Fitting a helical minibinder to a Telluria transmembrane protein

The chemical problem at this site is to cover greasy side chains without stranding the polar ones beside them. The target, a transmembrane protein from the Telluria group (possibly just one domain of it), mixes leucine, valine and methionine with arginine, histidine and glutamate across its strands and an adjoining helix.

Target sequence: MHIKQLVLASLSAVLLAGCSPTYNWRDYTSAEGAFKVLFPAKPATHTRGIDLGGIKVDMTMTAAEVEGTTFAVGTAVAPDAALAQATLPAMRQALLRNIGASDAAETNGAAPAGATLDVDAVGKGNSGPVRLVGRFVAKGTRVYQVIVVGTPGAMPPEHTEQFLSSFKPQ

Starting binder, 86 residues: SEEEAAEEAIRSAVTLLAVLALVVDDPRLEEVVEDIREFVEEFERENGPSERDIRRFEELLIENFGEDSPQVRAFRAYLAARAAAQ

The predicted pose of the binder on its target:
């Protein structure tokens, strides 16, 4: 496997003797992040302090990459439930901005009153087109972003739906 | 094996950094992802990465995860296993 279009898909293959993970769906429970989801491979987790719309939070990112597609859940605790809900548009906009998707506003997740926003957008990534499919959820003071990222033609729709539909905030 | 576990840990670290660059609006993480791409391209060369490239990648992991992080420990274990196999 050689370095190809997506940085996420190809970065480790040359370093390592050959074997990218294959799809092997398993239950994943994050007690700290208060969620359950199916992951297609063993994920890794990292917590990092970030500025989320002017508020400093610790974001815990849990992610796995399989065959060029990345599956991730990010979660953080906001100071209160109103701020948790208010961050959903900011998170959506940051992702859209970071993939260069200026016209992604066609998603149905623009409604401000809900505890959930969605995105399905294609951007002009640094190494070619990038597709982002995601769901942003607020429950109580906790916010989540559940995302799948990959090359538009190579993202498996069945696996993408399995990941997103399996996510449950606890 | 220890080498396989270290390789998996490195792949996971790269995945986490790339996702964080998408999620967090931080130009430094965008640079990190680009530096990783350049580092991986050097493995396509017949001689592999130079000692300078290896040091640069280790420093990148330290800056982003911390010197006492599992990611840095995994990379150092990988380097030790690689040196022992030579």
């Amino acid at each position: 496997m050689h370095i190809k279009q997506l940085v996420l898909a190809s970065l480790s293959a040359v370093l390592l003797a050959g074997c990218s993970p294959t799809y092997n769906w398993r239950d994943y429970t994050s007690a700290e992040g208060a969620f359950k989801v199916l992951f297609p491979a063993k994920p890794a987790t990292h917590t990092r302090g970030i500025d989320l719309g002017g508020i400093k939070v610790d974001m815990t990112m849990t992610a796995a990459e399989v065959e060029g597609t990345t599956f991730a859940v990010g979660t953080a605790v906001a100071p209160d439930a109103a701020l948790a809900q208010a961050t959903l548009p900011a998170m959506r906009q940051a992702l859209l901005r970071n993939i260069g998707a200026s016209d992604a506003a066609e998603t149905n997740g623009a409604a401000p009153a809900g505890a959930t926003l969605d995105v399905d957008a294609v951007g002009k990534g640094n190494s070619g087109p990038v597709r982002l499919v995601g769901r942003f959820v607020a429950k109580g003071t906790r916010v989540y972003q559940v995302i799948v990222v990959g090359t538009p033609g190579a993202m498996p729709p069945e696996h993408t739906e399995q990941f997103l539909s399996s996510f449950k905030p606890q | 094996s220890e080498e396989e576990a270290a390789e998996e840990a490195i792949r996971s670290a790269v995945t986490l950094l790339a996702v964080l660059a998408l999620v967090v609006d931080d130009p430094r993480l965008e640079e990190v992802v680009e530096d990783i791409r350049e580092f991986v391209e050097e493995f396509e060369r017949e001689n592999g990465p130079s000692e300078r490239d290896i040091r640069r990648f280790e420093e990148l992991l330290i800056e982003n995860f911390g010197e006492d992080s599992p990611q840095v420990r995994a990379f150092r274990a990988y380097l030790a296993a690689r040196a022992a196999a030579q």

All structures and effects here come from computed predictions, not measurements. Mutations are always in the binder, and each mutant is compared with the reference, the best design so far.

Mutant 1. R11→F/A21→K/L22→W alters the first helix. R11 lies against target S12, L16 and P21, A21 grazes target N98, and L22 packs on target V149 while its backbone hydrogen-bonds to N98. Honestly, this looks like a big step backward in predicted binding. No reliable pose emerges, so crowding by the larger side chains is only a guess.

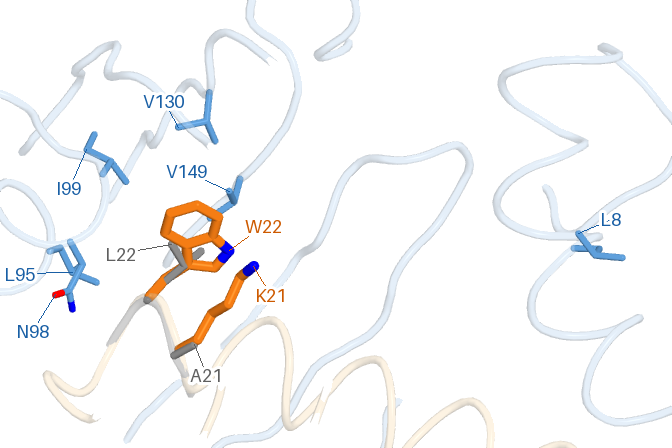
L22→W and A21→K near target L95, N98 and V149, with old side chains gray, new ones orange and target residues blue. These views use one predicted model apiece and draw its polar contacts as dashes; the text counts only contacts that most of the models share.

Mutant 2. T15→Q/L22→F/E41→Y changes L22, a threonine that brushes target E65 and its neighbors, and a glutamate with no steady partner. The complex is predicted to form far less readily. Q15 packs on target E65, F22 adds target L8, L95, I99 and I147, and Y41 stays unengaged. Some packing elsewhere is lost, but the contacts don't explain so large a drop.

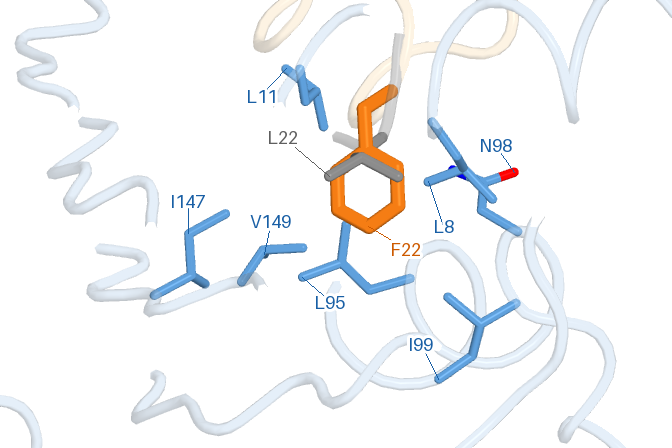
L22→F among target L8, L95, I99, I147 and V149.

Mutant 3. F43→N/F65→T replaces two phenylalanines, the first resting on target V14 and L15, the second on target H46. For predicted binding, this is severely detrimental, and the model finds no convincing pose. Small polar residues may fail to replace the rings' packing, either against the target or within the binder.

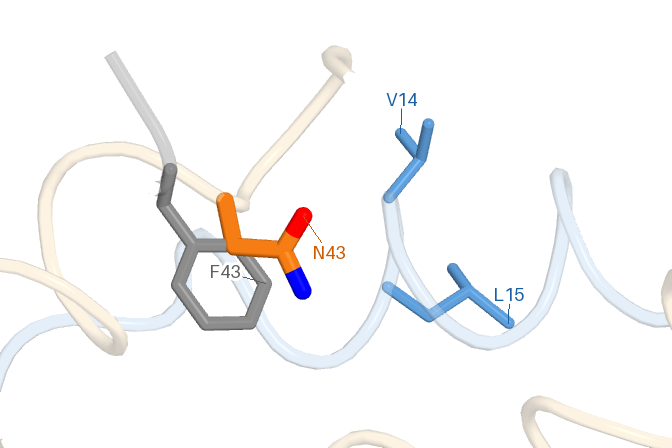
F43→N beside target V14 and L15.

Mutant 4. R11→A/A21→S removes the arginine on target S12, L16 and P21 and puts a hydroxyl near target N98. We'd expect binding on par with the reference, which stays. The pose shifts: A11 has no steady partner, the S21 backbone bonds to target N98, and binder T15 bonds to target E65. The arginine's contacts seem replaceable.

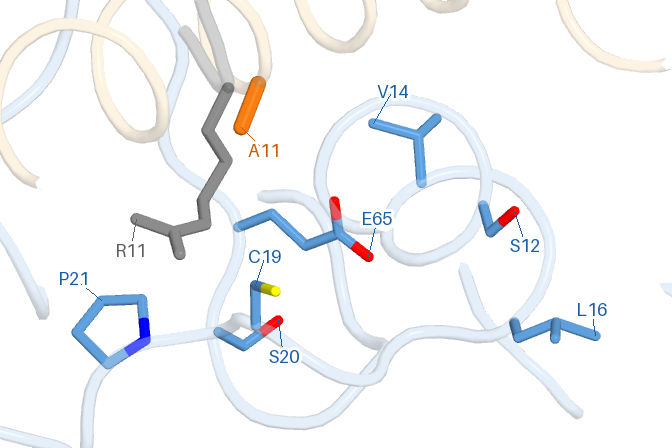
R11→A near target S12, L16 and P21.

Mutant 5. R11→Q/L29→R changes that arginine along with a second-helix leucine packed on target R48. In the model, the binder holds the target far more firmly, and this becomes the reference. Neither new residue makes steady contact. Instead the pose shifts, losing packing on target L11 and V14, while binder D35 forms a salt bridge with target R48, F39 packs on target H46, and the F65 backbone bonds to target N126. The gain probably comes from this reseating, though neither mutation can claim it alone.

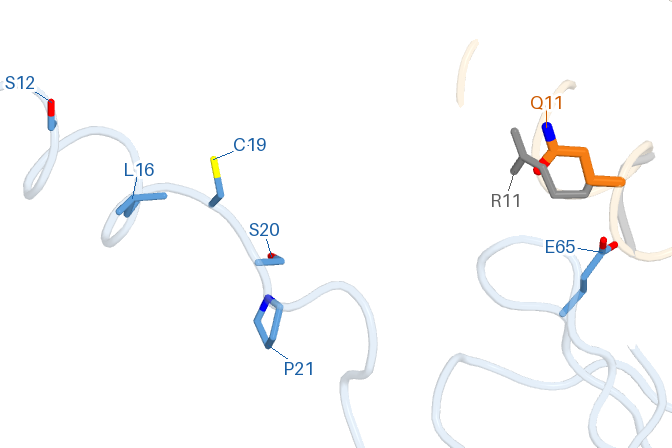
R11→Q with target S12, L16 and P21.

Mutant 6. L16→V/L22→I/F65→G changes the leucine on target A44, T45 and H46, the leucine on target V149, and the phenylalanine at target N126. The prediction looks like a step backward. V16 loses T45, I22 adds target L95 and I99, and G65 keeps the backbone bond. Valine may be too short for the strand, or glycine may loosen the third helix.

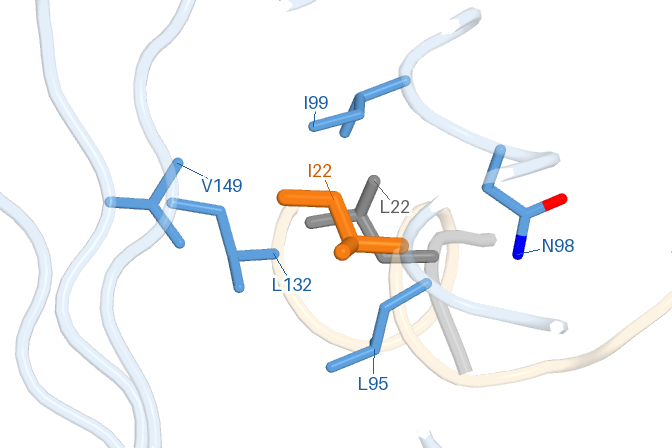
L22→I among target L95, I99 and V149.

Mutant 7. L16→W/V19→I/D25→Y alters L16, the valine on target M61 and A72, and a loop aspartate that touches target A94 and pairs with R97. The complex is expected to form much less readily. W16 spreads onto target M61, T62 and A63, I19 trades A72 for T70, and Y25 loses both partners. The broken salt bridge and extra bulk against the sheet are both plausible costs.

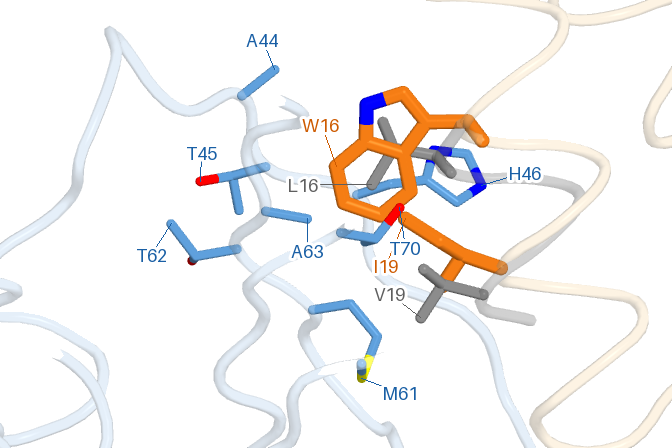
L16→W and V19→I against target A44, H46, M61 and T70.

Mutant 8. D25→E/D53→G lengthens the acid paired with target R97 and removes a third-helix acid with no steady partner. For predicted binding this is beneficial, and both mutations enter the reference. E25 hydrogen-bonds to the backbone of target G53 and, through a backbone bond, to R97; the binder's own G53 stays off the interface. Longer reach may help, though the salt bridge goes and the two mutations aren't separated.

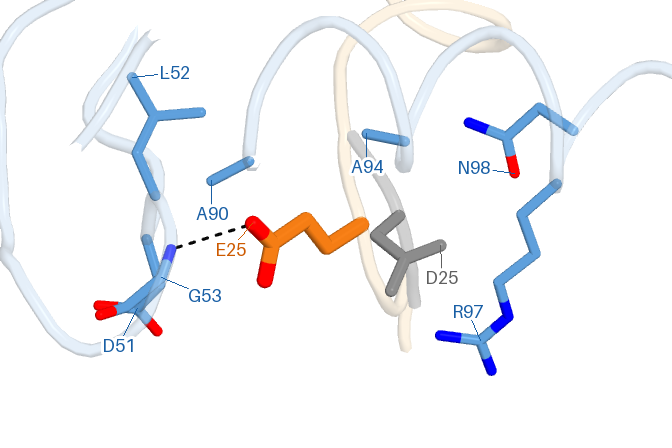
D25→E near target G53, A94 and R97.

Mutant 9. N64→D/F65→Y changes two residues that now only skim target N126. We'd expect much weaker binding than the reference's. D64 remains marginal, the Y65 backbone bonds to N126, and binder L20 and V24 gain packing on target H46 and I50. These contacts don't account for the decline.

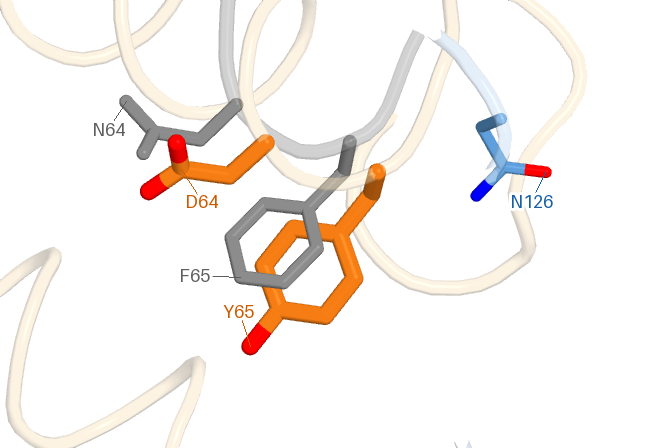
N64→D and F65→Y beside target N126.

Mutant 10. A21→Q/E31→R/E63→P replaces an alanine backbone-bonded to target N98, a glutamate paired with target R48, and another grazing target S127. The modelled binder holds the target less firmly. Q21 loses its bond, the P63 backbone bonds to S127, and R31 sits against R48. Turning a salt bridge into repulsion is a likely cost, though proline may also strain the helix.

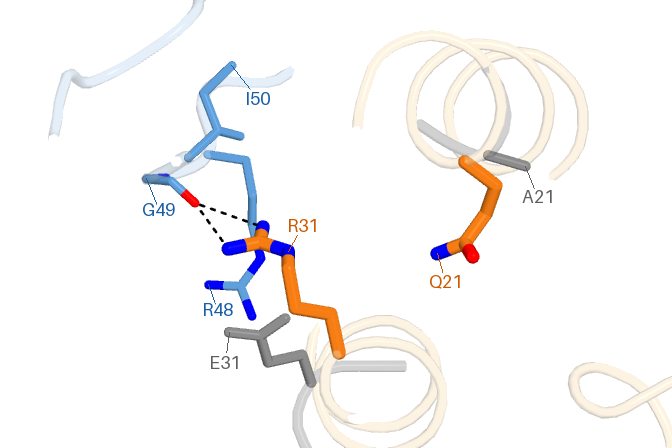
E31→R and A21→Q, with target R48, G49 and I50.

Mutant 11. S12→D/L20→D/D35→S changes a serine near target A44, a leucine lightly touching target H46, R48 and M61, and an aspartate paired with R48. This looks like a setback in predicted binding. D12 packs on A44 and D20 takes up a salt bridge with R48, which S35 hardly reaches. Binder L16 also leaves M61, suggesting that charge at position 20 suits this greasy patch poorly.

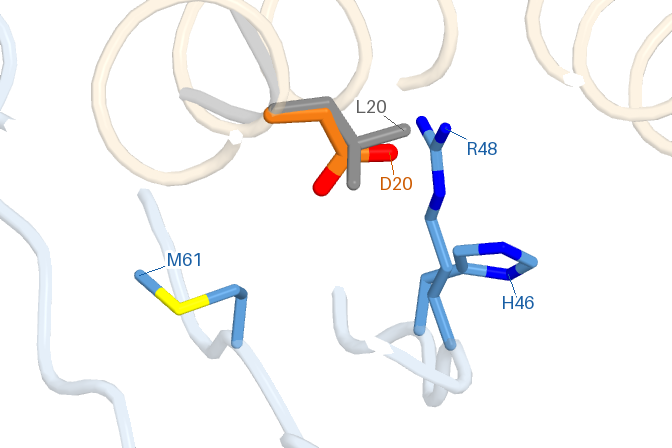
L20→D near target H46, R48 and M61.

Mutant 12. A18→K/P27→E/P70→L changes three residues with no steady target contact. The complex is predicted to form more readily, and all three join the reference. K18 forms a salt bridge with target E65, E27 forms one with target R48, and L70 stays clear. Binder T15 also hydrogen-bonds to E65. Matching the target's charges at two places is the likely benefit, though the shares are unknown.

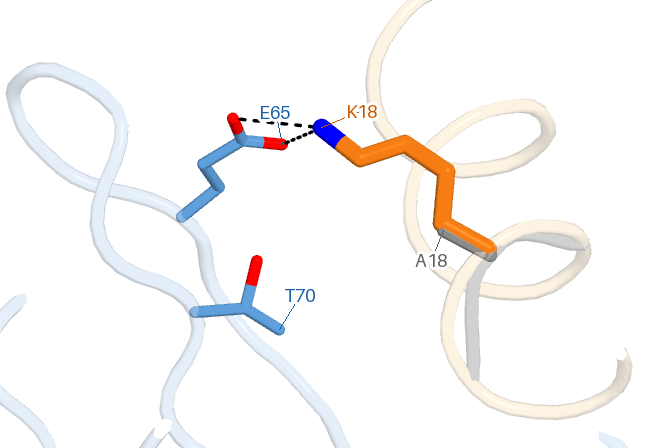
A18→K beside target E65 and T70.

Mutant 13. L22→F/F65→M changes the leucine on target L95 and V149 and the phenylalanine skimming target N126. For predicted binding this is neutral, so the reference stays. F22 keeps V149 and the N98 backbone bond while trading L95 for target I99 and V130; M65 remains peripheral. The pocket apparently accepts a ring here, so the drop in mutant 2 may reflect its other mutations or its earlier pose.

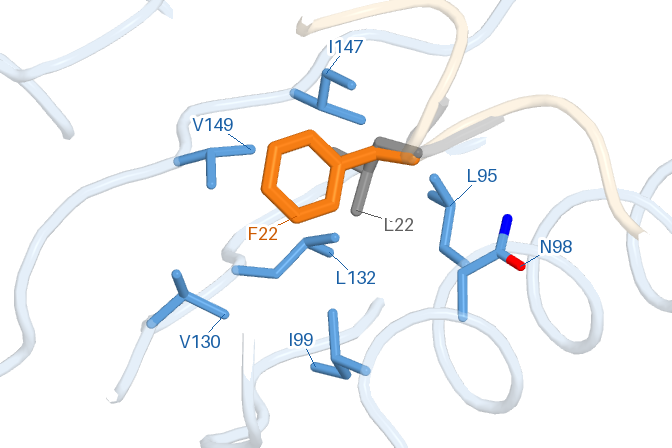
L22→F among target L95, I99, V130 and V149.

Mutant 14. T15→A/E31→W/F39→R replaces the threonine bonded to target E65, a glutamate paired with target R48, and the ring on target H46. We'd expect weaker binding than the reference's. A15 loses its hydrogen bond, W31 merely packs on R48, and R39 both packs on and bonds to H46. The new bond probably can't repay the two lost polar interactions.

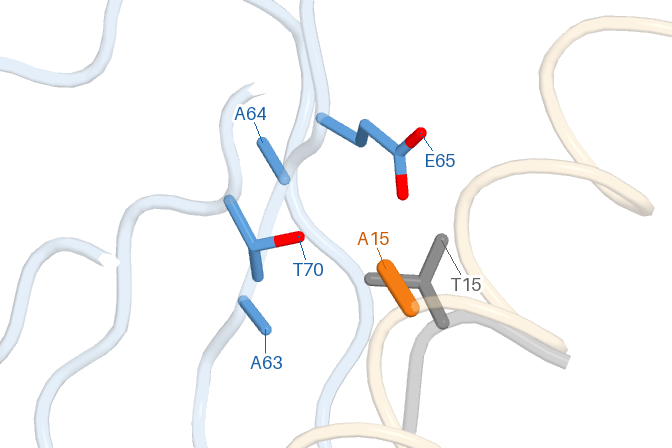
T15→A near target A63, A64, E65 and T70.

Mutant 15. V32→Y/F65→S changes residues that just brush target R48 and N126, respectively. The binder is predicted to hold the target less firmly. Y32 finds no steady partner and S65 remains marginal, while binder L16 and V23 lose target M61, and V23 also loses L95. The harm seems indirect, perhaps from altered packing within the binder.

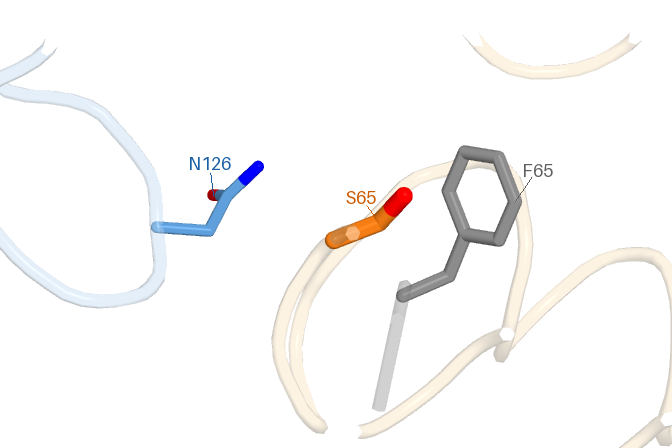
F65→S beside target N126.

The best design is mutant 12, carrying R11→Q/A18→K/D25→E/P27→E/L29→R/D53→G/P70→L. Its interface is confidently modelled, and its predicted binding is far better than the starting binder's.

Final sequence: SEEEAAEEAIQSAVTLLKVLALVVEDERREEVVEDIREFVEEFERENGPSERGIRRFEELLIENFGEDSLQVRAFRAYLAARAAAQ

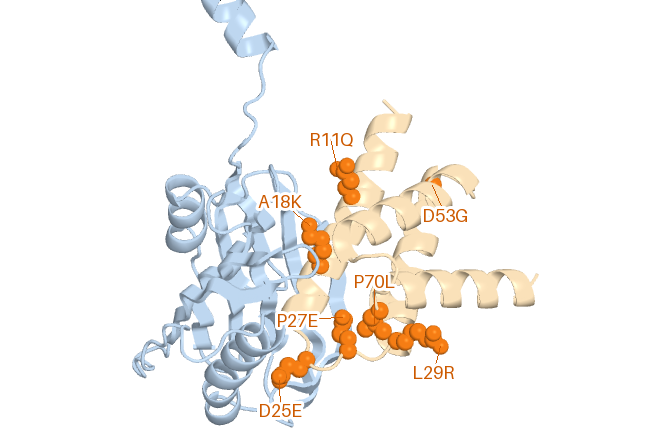
The final complex, with the target pale blue, the binder pale orange and side chains that differ from the start as orange spheres.

The predictions favor a hydrophobic first helix bordered by matched charges. Medium aliphatic side chains carry the center: binder L16 on target A44 through H46 and M61, V19 on target M61 and A72, L22 and V23 around target L95, and V24 on target I50. Position 22 can also take phenylalanine. Backbone bonds from binder 21, 22 and 24 engage target N98, and binder F39 covers target H46.

Around this center, the predictions favor acids at binder 27, 31 and 35 for target R48, an acid at 25 for target R97, and threonine at 15 with lysine at 18 for target E65. Since mutations came in groups, the cautions are inferences: avoid positive charge facing target R48, charge at binder 20, much smaller or larger residues at 16, and glycine or polar residues at 65. Extra contacts alone don't guarantee better predicted binding.